# Fitting a nanobody to a HicB-like antitoxin

The site on this bacterial HicB-like antitoxin domain protein poses a mixed chemical problem. Its strands present polar side chains and backbone groups among hydrophobic residues, and a neighbouring helix sets acidic residues beside methionine and valines. A binder has to cover the nonpolar surface without leaving polar groups buried and unpaired.

All structures and binding effects here are model predictions, and experiments might show something different.

Target sequence: MKKAYPVILSQGEKFIVAYVPDFEINTQGTDIADAIEMARDAIGVVGIDMEDDGESLPEPTAVSAVKVGSAADIVTLVDVDFGEYRRKNDMRAVKKNCTIPSWLNFEAEKAGVNFSAILTAALKNELKIQSR

Starting nanobody (VHH, 119 residues): EVKLVESGGGLVQPGGSLRLSCAASGFKVVYYAMGWYRQTPGKQRDLVADIWYRGSTNYGDSVKGRFTISRDNTKNTVYLQMNSLKPEDTAVYYCARSIYEYGERYHYWGQGTQVTVSS

Predicted starting complex, target first:
């Protein structure tokens, strides 16, 4: 399920401060793009935690109903896919059956490599994922 | 409801160490801006240290390098490790959850814990 929540961005001393009224959370980022991404991440993580605790997600406040503290503040909508955040936070290992050339398997076993670790690192690199 | 309970204050000699704890209930500390503030009589509460979502931290200039803020998400507790304590660090220390909305900063405060640094 996707929902879009208003986020208010304000310039702080060193960081852009983000406020999410519907969740009453604050995050901060080094610039506007980072602040938006940090807000999206916080909404996703907090939202799935609320649901796991048996609470309903708040309904998004309409952008027209959002108030700001100064004319310099930015109001933006941040979409969040809560299904995606559940899958991203699922740290369970799964088995994958695969086939590799026999000569390569022989060399890998001889070297004592960890197949699972190598596969995981290769997938992260292929998908451009830096951490998880 | 939101509750913050500080502990770990006391009397300590100059150069000593203390570790303050702030046990939180009604919310999960990992998701919010949490901080330690201190106040001496007749003065405003000053920021000592805070920790934000994903762990970024800020410190007051007079405590940088001596104090460390941290949190334990499994105990829902925020800590302030205070090393190389000086008489100037004597104050009531408050744990806070900060909310920044509409250009204003609001706090949920604990009751405070006294730290006294003297020989």
């Amino acid at each position: 399920m996707k929902k879009a929540y208003p986020v208010i961005l304000s310039q702080g001393e060193k960081f852009i401060v983000a406020y999410v009224p519907d969740f009453e959370i604050n995050t901060q980022g080094t610039d506007i793009a980072d602040a938006i991404e940090m807000a999206r991440d916080a909404i996703g993580v907090v939202g799935i935690d609320m649901e796991d605790d048996g609470e309903s997600l708040p309904e998004p406040t309409a952008v027209s109903a959002v108030k700001v503290g100064s004319a310099a503040d930015i109001v933006t909508l941040v979409d969040v896919d809560f299904g995606e955040y559940r899958r991203k936070n699922d740290m369970r290992a799964v088995k994958k059956n695969c086939t590799i050339p026999s000569w390569l398997n022989f060399e890998a076993e001889k070297a004592g490599v960890n197949f699972s670790a190598i596969l995981t690192a290769a997938l992260k690199n292929e998908l451009k994922i830096q951490s998880r | 409801e939101v509750k913050l309970v500080e502990s770990g204050g006391g009397l300590v000699q100059p150069g000593g160490s203390l570790r303050l704890s702030c046990a939180a209930s009604g919310f999960k500390v990992v998701y919010y801006a949490m901080g330690w503030y201190r106040q001496t009589p007749g003065k405003q509460r000053d920021l000592v240290a805070d920790i934000w979502y994903r762990g970024s931290t800020n410190y007051g200039d007079s405590v940088k390098g001596r104090f460390t803020i941290s949190r334990d998400n499994t105990k829902n507790t925020v800590y302030l490790q205070m090393n190389s304590l000086k008489p100037e660090d004597t104050a009531v220390y408050y744990c806070a959850r900060s909310i920044y909305e509409y250009g204003e900063r609001y706090h949920y405060w604990g009751q405070g814990t006294q730290v006294t640094v003297s020989s």

Numbering runs sequentially along each chain and follows no antibody scheme. Each round mutates the incumbent, the best binder so far, and is judged against it.

## Round 1: Trp52Leu

For the binder in complex with the target, Trp52Leu is predicted to reduce affinity sharply. In CDR2, Trp52 lies against target strand residues Val17, Asn26, Thr27 and Gln28. With leucine, no reliable bound arrangement emerges. Leucine is hydrophobic too, so the missing feature is probably the broad, flat indole ring. The starting design remains the incumbent.

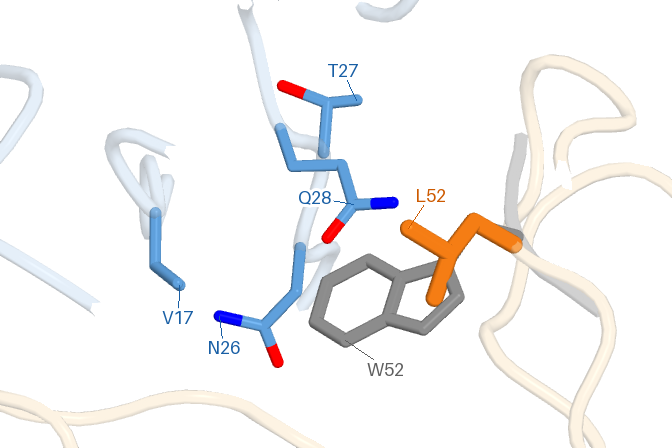
Trp52Leu is laid onto the earlier pose, with the old side chain gray, the new one orange, and target Val17, Asn26, Thr27 and Gln28 blue. Each close-up shows one of several predicted models, with close polar atoms joined by dashes; the text follows the consensus of the predictions, so the two can differ.

## Round 2: Tyr100Trp

Tyr100Trp is expected to leave the binder about as able to bind the target as before. At this CDR3 position, either ring rests on target Val17 and Asn26, and the backbone hydrogen bond to Asn26 persists. The larger ring seems to find nothing extra, and Tyr100 stays.

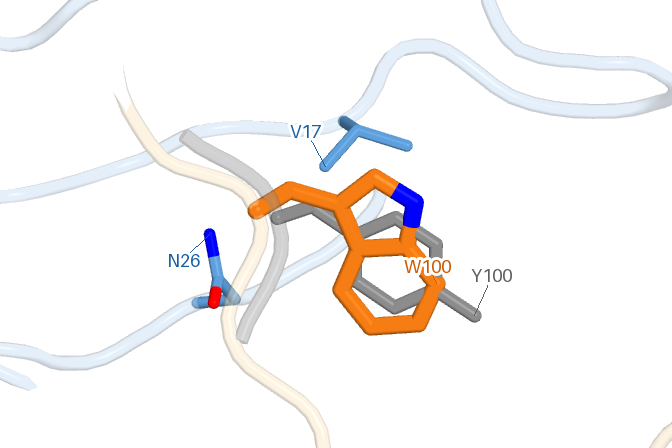
Tyr100Trp is shown with target Val17 and Asn26.

## Round 3: Arg54Gly

The predicted consequence of Arg54Gly is strengthened binding. Arg54 in CDR2 leans on target Met38 and forms a salt bridge with target Asp41, whereas glycine only grazes Met38. These losses do not explain the gain. Glycine may let the loop adopt a more comfortable shape, or avoid the cost of immobilising and desolvating a long charged side chain. This variant becomes the incumbent.

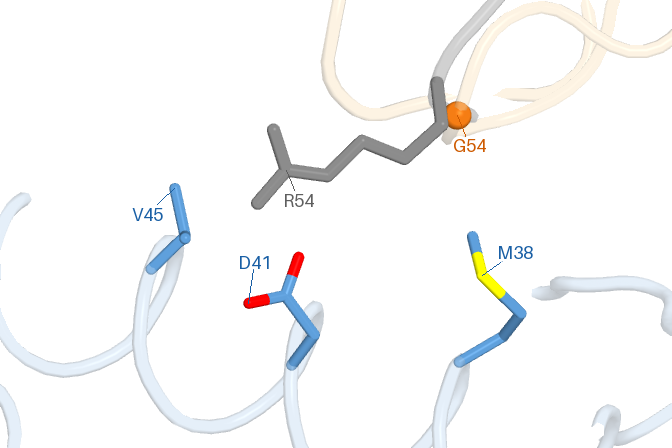
Arg54Gly is shown with target Met38, Asp41 and Val45.

## Round 4: Thr57Gln

In the modelled complex, Thr57Gln is roughly affinity-neutral. Thr57 in CDR2 makes only glancing contact with target Phe15, and the longer glutamine brushes both Phe15 and target Gln28. Neither side chain appears engaged enough to matter, so the incumbent keeps threonine.

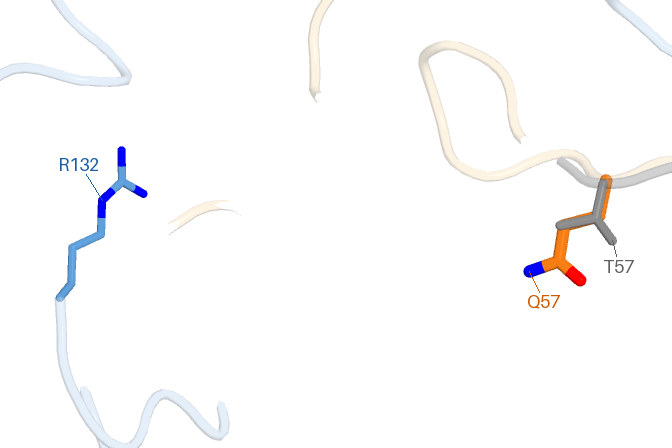
Thr57Gln is shown with target Arg132.

## Round 5: Tyr100Trp

With Gly54 now in the binder, Tyr100Trp is predicted to leave binding about as strong as the incumbent's. Here Tyr100 contacts target Asn26 through packing and a backbone hydrogen bond. Tryptophan keeps both and also reaches target Val17, but the added contact brings no evident benefit. The mutation is not carried forward.

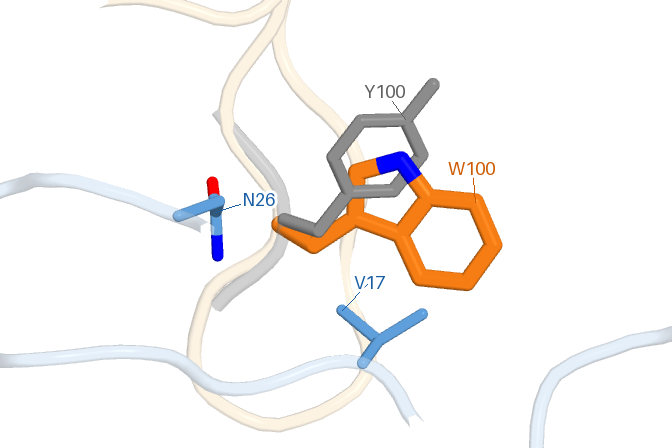
Tyr100Trp is shown beside target Val17 and Asn26.

## Round 6: Trp52Phe

The computed consequence of Trp52Phe is weakened binding. Phenylalanine still covers target Asn26, Thr27 and Gln28 but no longer reaches Val17, and binder Tyr102 loses its packing against target Ile8 and Tyr19.

New contacts do not compensate: binder Tyr32 meets target Glu24, binder Arg97 forms a salt bridge with that glutamate, and binder Tyr53 gains a backbone hydrogen bond to target Thr27. The smaller aromatic ring seems to do only part of the indole's job. Trp52 stays.

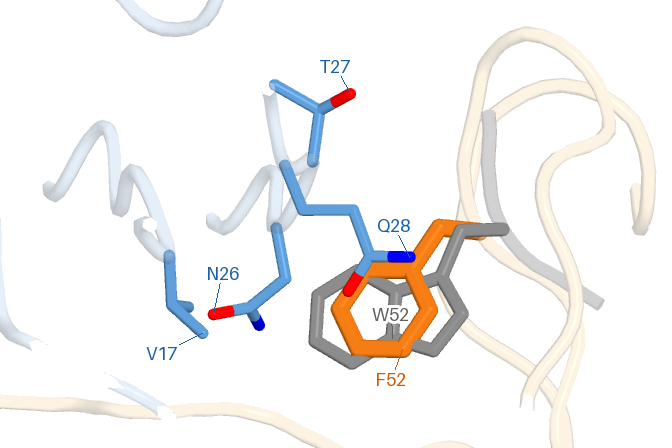
Trp52Phe is shown with target Val17, Asn26, Thr27 and Gln28.

## Round 7: Tyr53Lys

Tyr53Lys is modelled as a strongly affinity-reducing change. Tyr53 in CDR2 spans the target's strand and helix, lying against Thr27, Met38, Asp41 and Ala42 and hydrogen bonding to Asp41. The lysine variant cannot be placed on the target with confidence. Although lysine could in principle pair with the aspartate, a flexible charged chain is probably a poor replacement for the ring's packing. Tyr53 is retained.

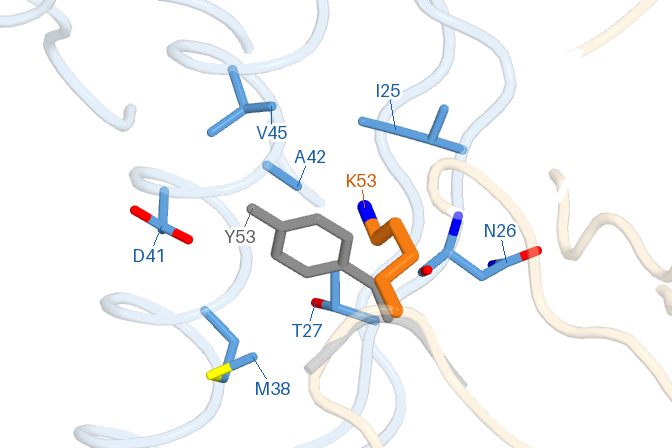
Tyr53Lys is laid onto the earlier pose among target Ile25, Asn26, Thr27, Met38, Asp41, Ala42 and Val45.

## Round 8: Trp52Asn

Trp52Asn is expected to leave the binder far less able to bind the target. Tryptophan's fit over target Val17 and Asn26 through Gln28 gives way to an uncertain binding mode. An amide might look suited to these mostly polar residues, but the result suggests that covering them matters more than matching their polarity. The incumbent stands.

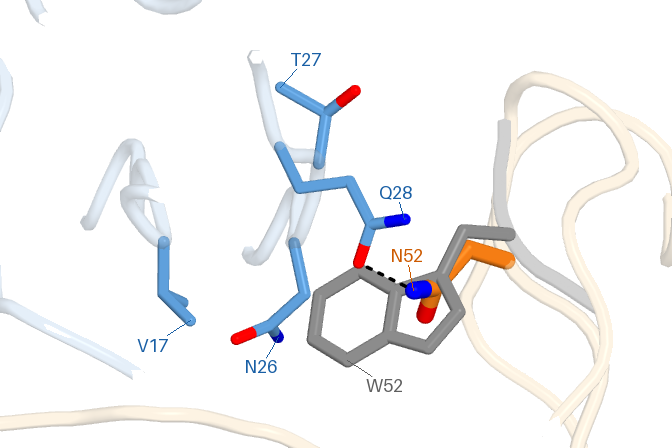
Trp52Asn is shown with target Val17, Asn26, Thr27 and Gln28.

## Round 9: Tyr100Pro

The predicted effect of Tyr100Pro is weaker binding. Proline still sits against target Asn26, but the backbone hydrogen bond disappears, and binder Glu101 loses its hydrogen bond and packing with target Tyr19. Binder Tyr53 gains a backbone hydrogen bond to target Thr27, and binder Arg97 a salt bridge to target Glu24, without making up the difference.

Proline has no amide hydrogen and restricts backbone geometry. Since tryptophan is tolerated here, the backbone may matter more than the exact ring. Tyr100 stays.

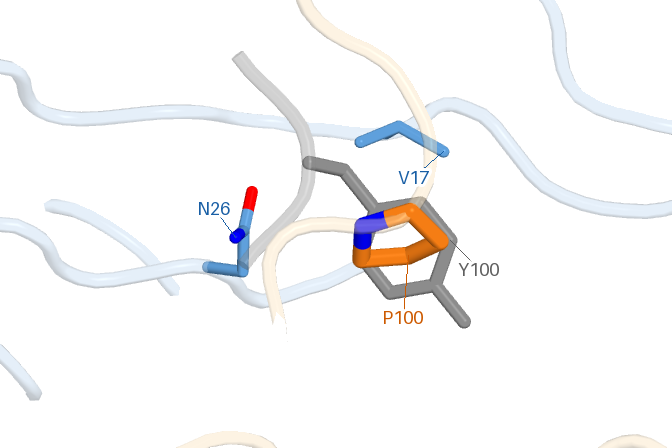
Tyr100Pro is shown with target Val17 and Asn26.

## Round 10: Trp52Thr

For the complex, Trp52Thr is computed to bring a large loss of affinity. No dependable bound structure is obtained, so threonine's contacts cannot be described. Like leucine and asparagine, it presumably lacks the flat surface that tryptophan spreads across target Val17, Asn26, Thr27 and Gln28. The mutation is dropped.

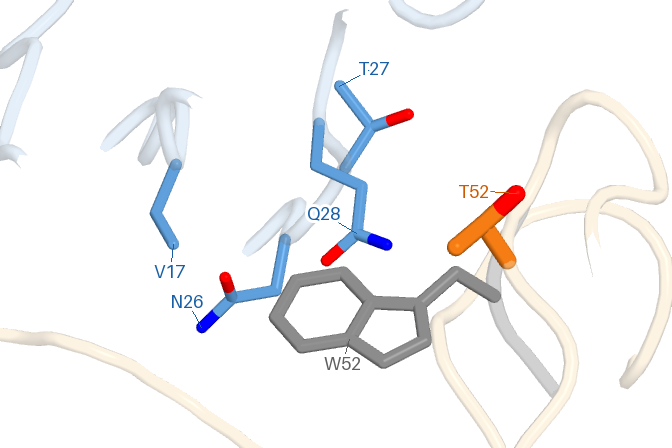
Trp52Thr is shown with target Val17, Asn26, Thr27 and Gln28.

## Round 11: Tyr32Arg

Tyr32Arg is predicted to make the binder less able to bind the target. Tyr32 in CDR1 rests on target Ile25, while arginine instead hydrogen bonds to the backbone of target Phe23 and Glu24. The backbone bond from binder Tyr53 to target Thr27 and the salt bridge from binder Arg97 to target Glu24 appear again. These polar gains may not repay the lost packing and the cost of desolvating arginine. Tyr32 is kept.

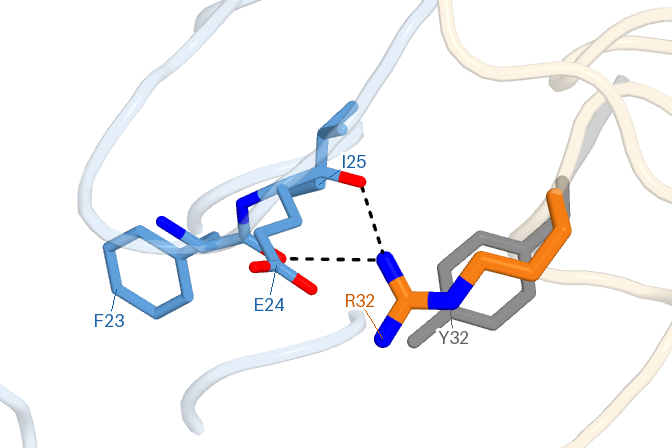
Tyr32Arg is shown with target Phe23, Glu24 and Ile25.

## Round 12: Tyr102Glu

The modelled consequence of Tyr102Glu is weakened binding. Tyr102 in CDR3 lies against target Ile8, Tyr19 and Lys67. Glutamate contacts target Lys67 and Val68 but gives up Ile8 and Tyr19, and binder Glu101 loses its hydrogen bond to Tyr19.

Elsewhere, target Glu24 gains a salt bridge from binder Arg97 and a hydrogen bond from binder Tyr108, and binder Tyr100 reaches target Val17. Lost ring packing may outweigh these gains in this loop, or adjacent glutamates at binder positions 101 and 102 may be unfavourable. The incumbent is unchanged.

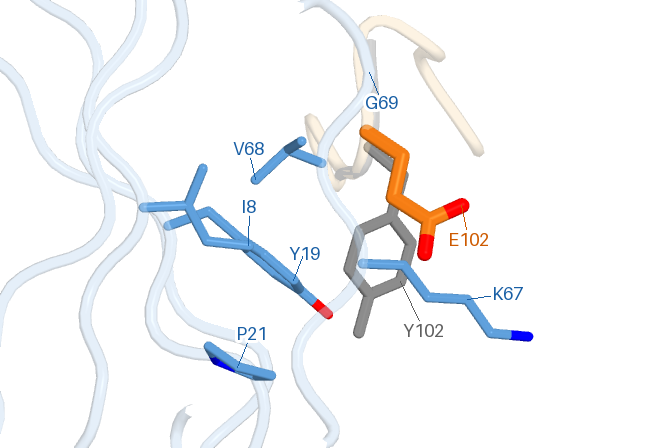
Tyr102Glu is shown with target Ile8, Tyr19, Pro21, Lys67, Val68 and Gly69.

## Round 13: Glu101Lys

In the predicted complex, Glu101Lys is a strongly affinity-enhancing change. Glu101 in CDR3 both touches and hydrogen bonds to target Tyr19, and lysine keeps only the packing. Binder Ser56 now settles against target Phe15, and binder Ile99 against target Ile25 and Asn26. A close approach of like charges, between binder framework Lys64 and target Lys14, also disappears.

The local contact does not explain the gain. It may come from a shift in how the binder sits, or from a better charge match to a target rich in acidic residues. The new incumbent carries Arg54Gly/Glu101Lys.

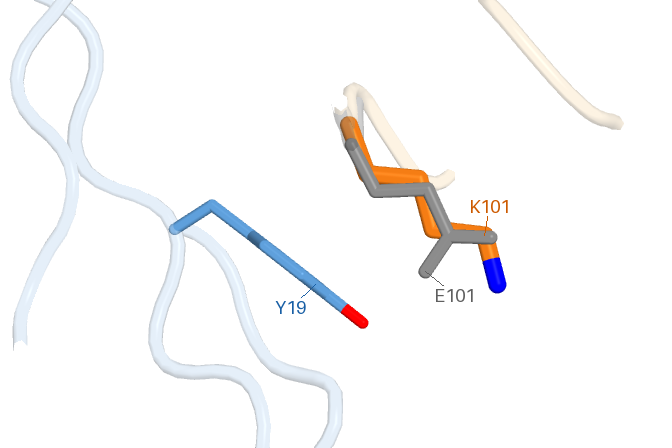
Glu101Lys is shown with target Tyr19.

## Round 14: Ala33Val

Ala33Val is expected to leave the binder better able to bind the target. Ala33 in CDR1 has no persistent target contact, and valine just reaches target Asn26. Binder Tyr31 gains a hydrogen bond to target Asp49, while binder Ile99 loses its contact with Asn26. With so little direct contact, valine may act by supporting the surrounding loops. Val33 joins Gly54 and Lys101 in the incumbent.

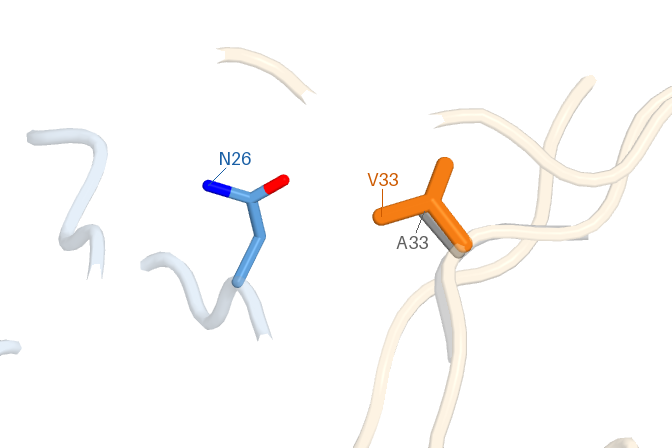
Ala33Val is shown with target Asn26.

## Round 15: Tyr102Glu

On this incumbent, the computed consequence of Tyr102Glu is essentially preserved binding. Tyrosine covers target Ile8, Tyr19, Lys67 and Val68, and glutamate retains only Lys67. Lost packing alone is therefore an unlikely explanation for round 12. The neighbouring binder Lys101 may now offset the negative charge, although Val33 also differs between the two backgrounds. With no gain, Tyr102 stays.

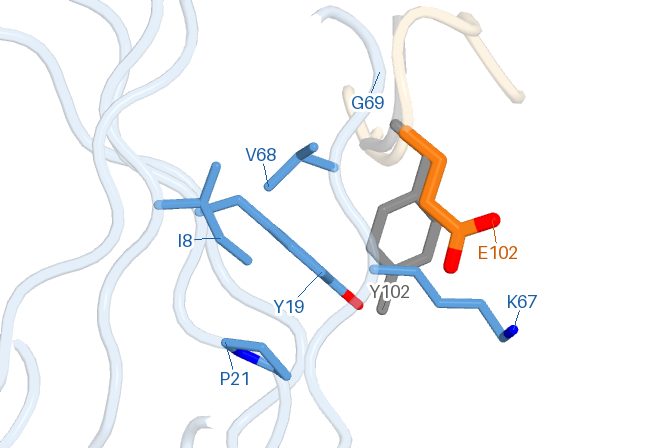
Tyr102Glu is shown beside target Ile8, Tyr19, Pro21, Lys67, Val68 and Gly69.

## Round 16: Ile99Val

Ile99Val is modelled as a nearly affinity-neutral change. Ile99 in CDR3 sits against target Tyr19 and Ile25, and the shorter valine keeps only Tyr19. Binder Tyr32 takes up contact with Ile25, which may compensate, while binder Lys64 again comes near target Lys14. The incumbent keeps isoleucine.

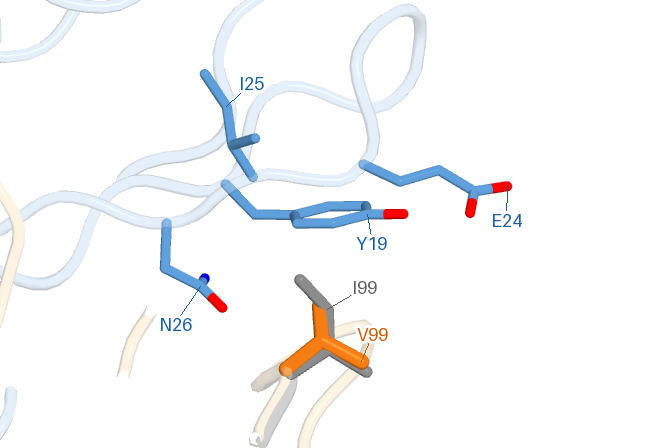
Ile99Val is shown with target Tyr19, Glu24, Ile25 and Asn26.

## Round 17: Ile99Tyr

Ile99Tyr is predicted to leave the binder much less able to bind the target. Isoleucine's packing against target Tyr19 and Ile25 is replaced by marginal contact with target Tyr19 and Asn26. Given that valine is tolerated, this space probably accepts a compact branched side chain but cannot seat a long, rigid phenol. Ile99 stays.

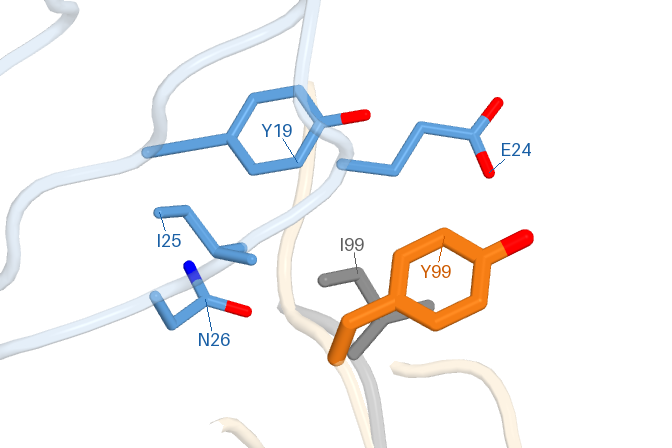
Ile99Tyr is shown with target Tyr19, Glu24, Ile25 and Asn26.

## Ala33Val/Arg54Gly/Glu101Lys

The best design of the series carries Ala33Val/Arg54Gly/Glu101Lys. It is predicted to bind far better than the starting design, and its interface is modelled with confidence.

Final sequence: EVKLVESGGGLVQPGGSLRLSCAASGFKVVYYVMGWYRQTPGKQRDLVADIWYGGSTNYGDSVKGRFTISRDNTKNTVYLQMNSLKPEDTAVYYCARSIYKYGERYHYWGQGTQVTVSS

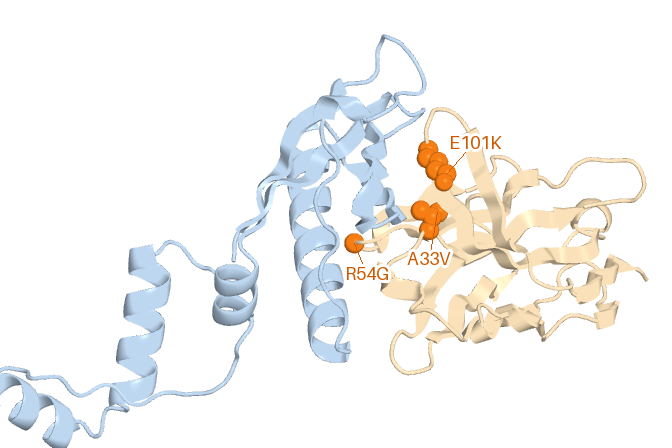
The final complex has the target in pale blue and the binder in pale orange, with side chains that differ from the start as orange spheres.

## What this target wants from a binder

The predictions favor an aromatic core in CDR2, with Trp52 across target Val17 and Asn26 through Gln28, and Tyr53 reaching from target Thr27 to the helix around Asp41. Phenylalanine is an incomplete substitute at binder position 52. Leucine, asparagine or threonine there, or lysine at 53, is much more costly.

In CDR3, they favor isoleucine or valine at 99 against target Tyr19, and tyrosine or tryptophan at 100 with a backbone free to hydrogen bond to target Asn26. Tyrosine at binder position 99 and proline at 100 are best avoided. Lysine is strongly preferred to glutamate at 101. Position 102 depends on context, tolerating glutamate in the binder with Lys101 and Val33 but not in the one with Glu101 and Ala33.

Around this core, the modelled binder does better with glycine than arginine at 54, valine than alanine at 33, and tyrosine than arginine at 32. Binder Lys28 and Tyr31 engage target Asp49, and binder Ser56 meets target Phe15 and Gln28, though no mutation tests their importance. Overall, the predictions favor preserving the central packing and backbone hydrogen bond over collecting extra salt bridges and polar contacts.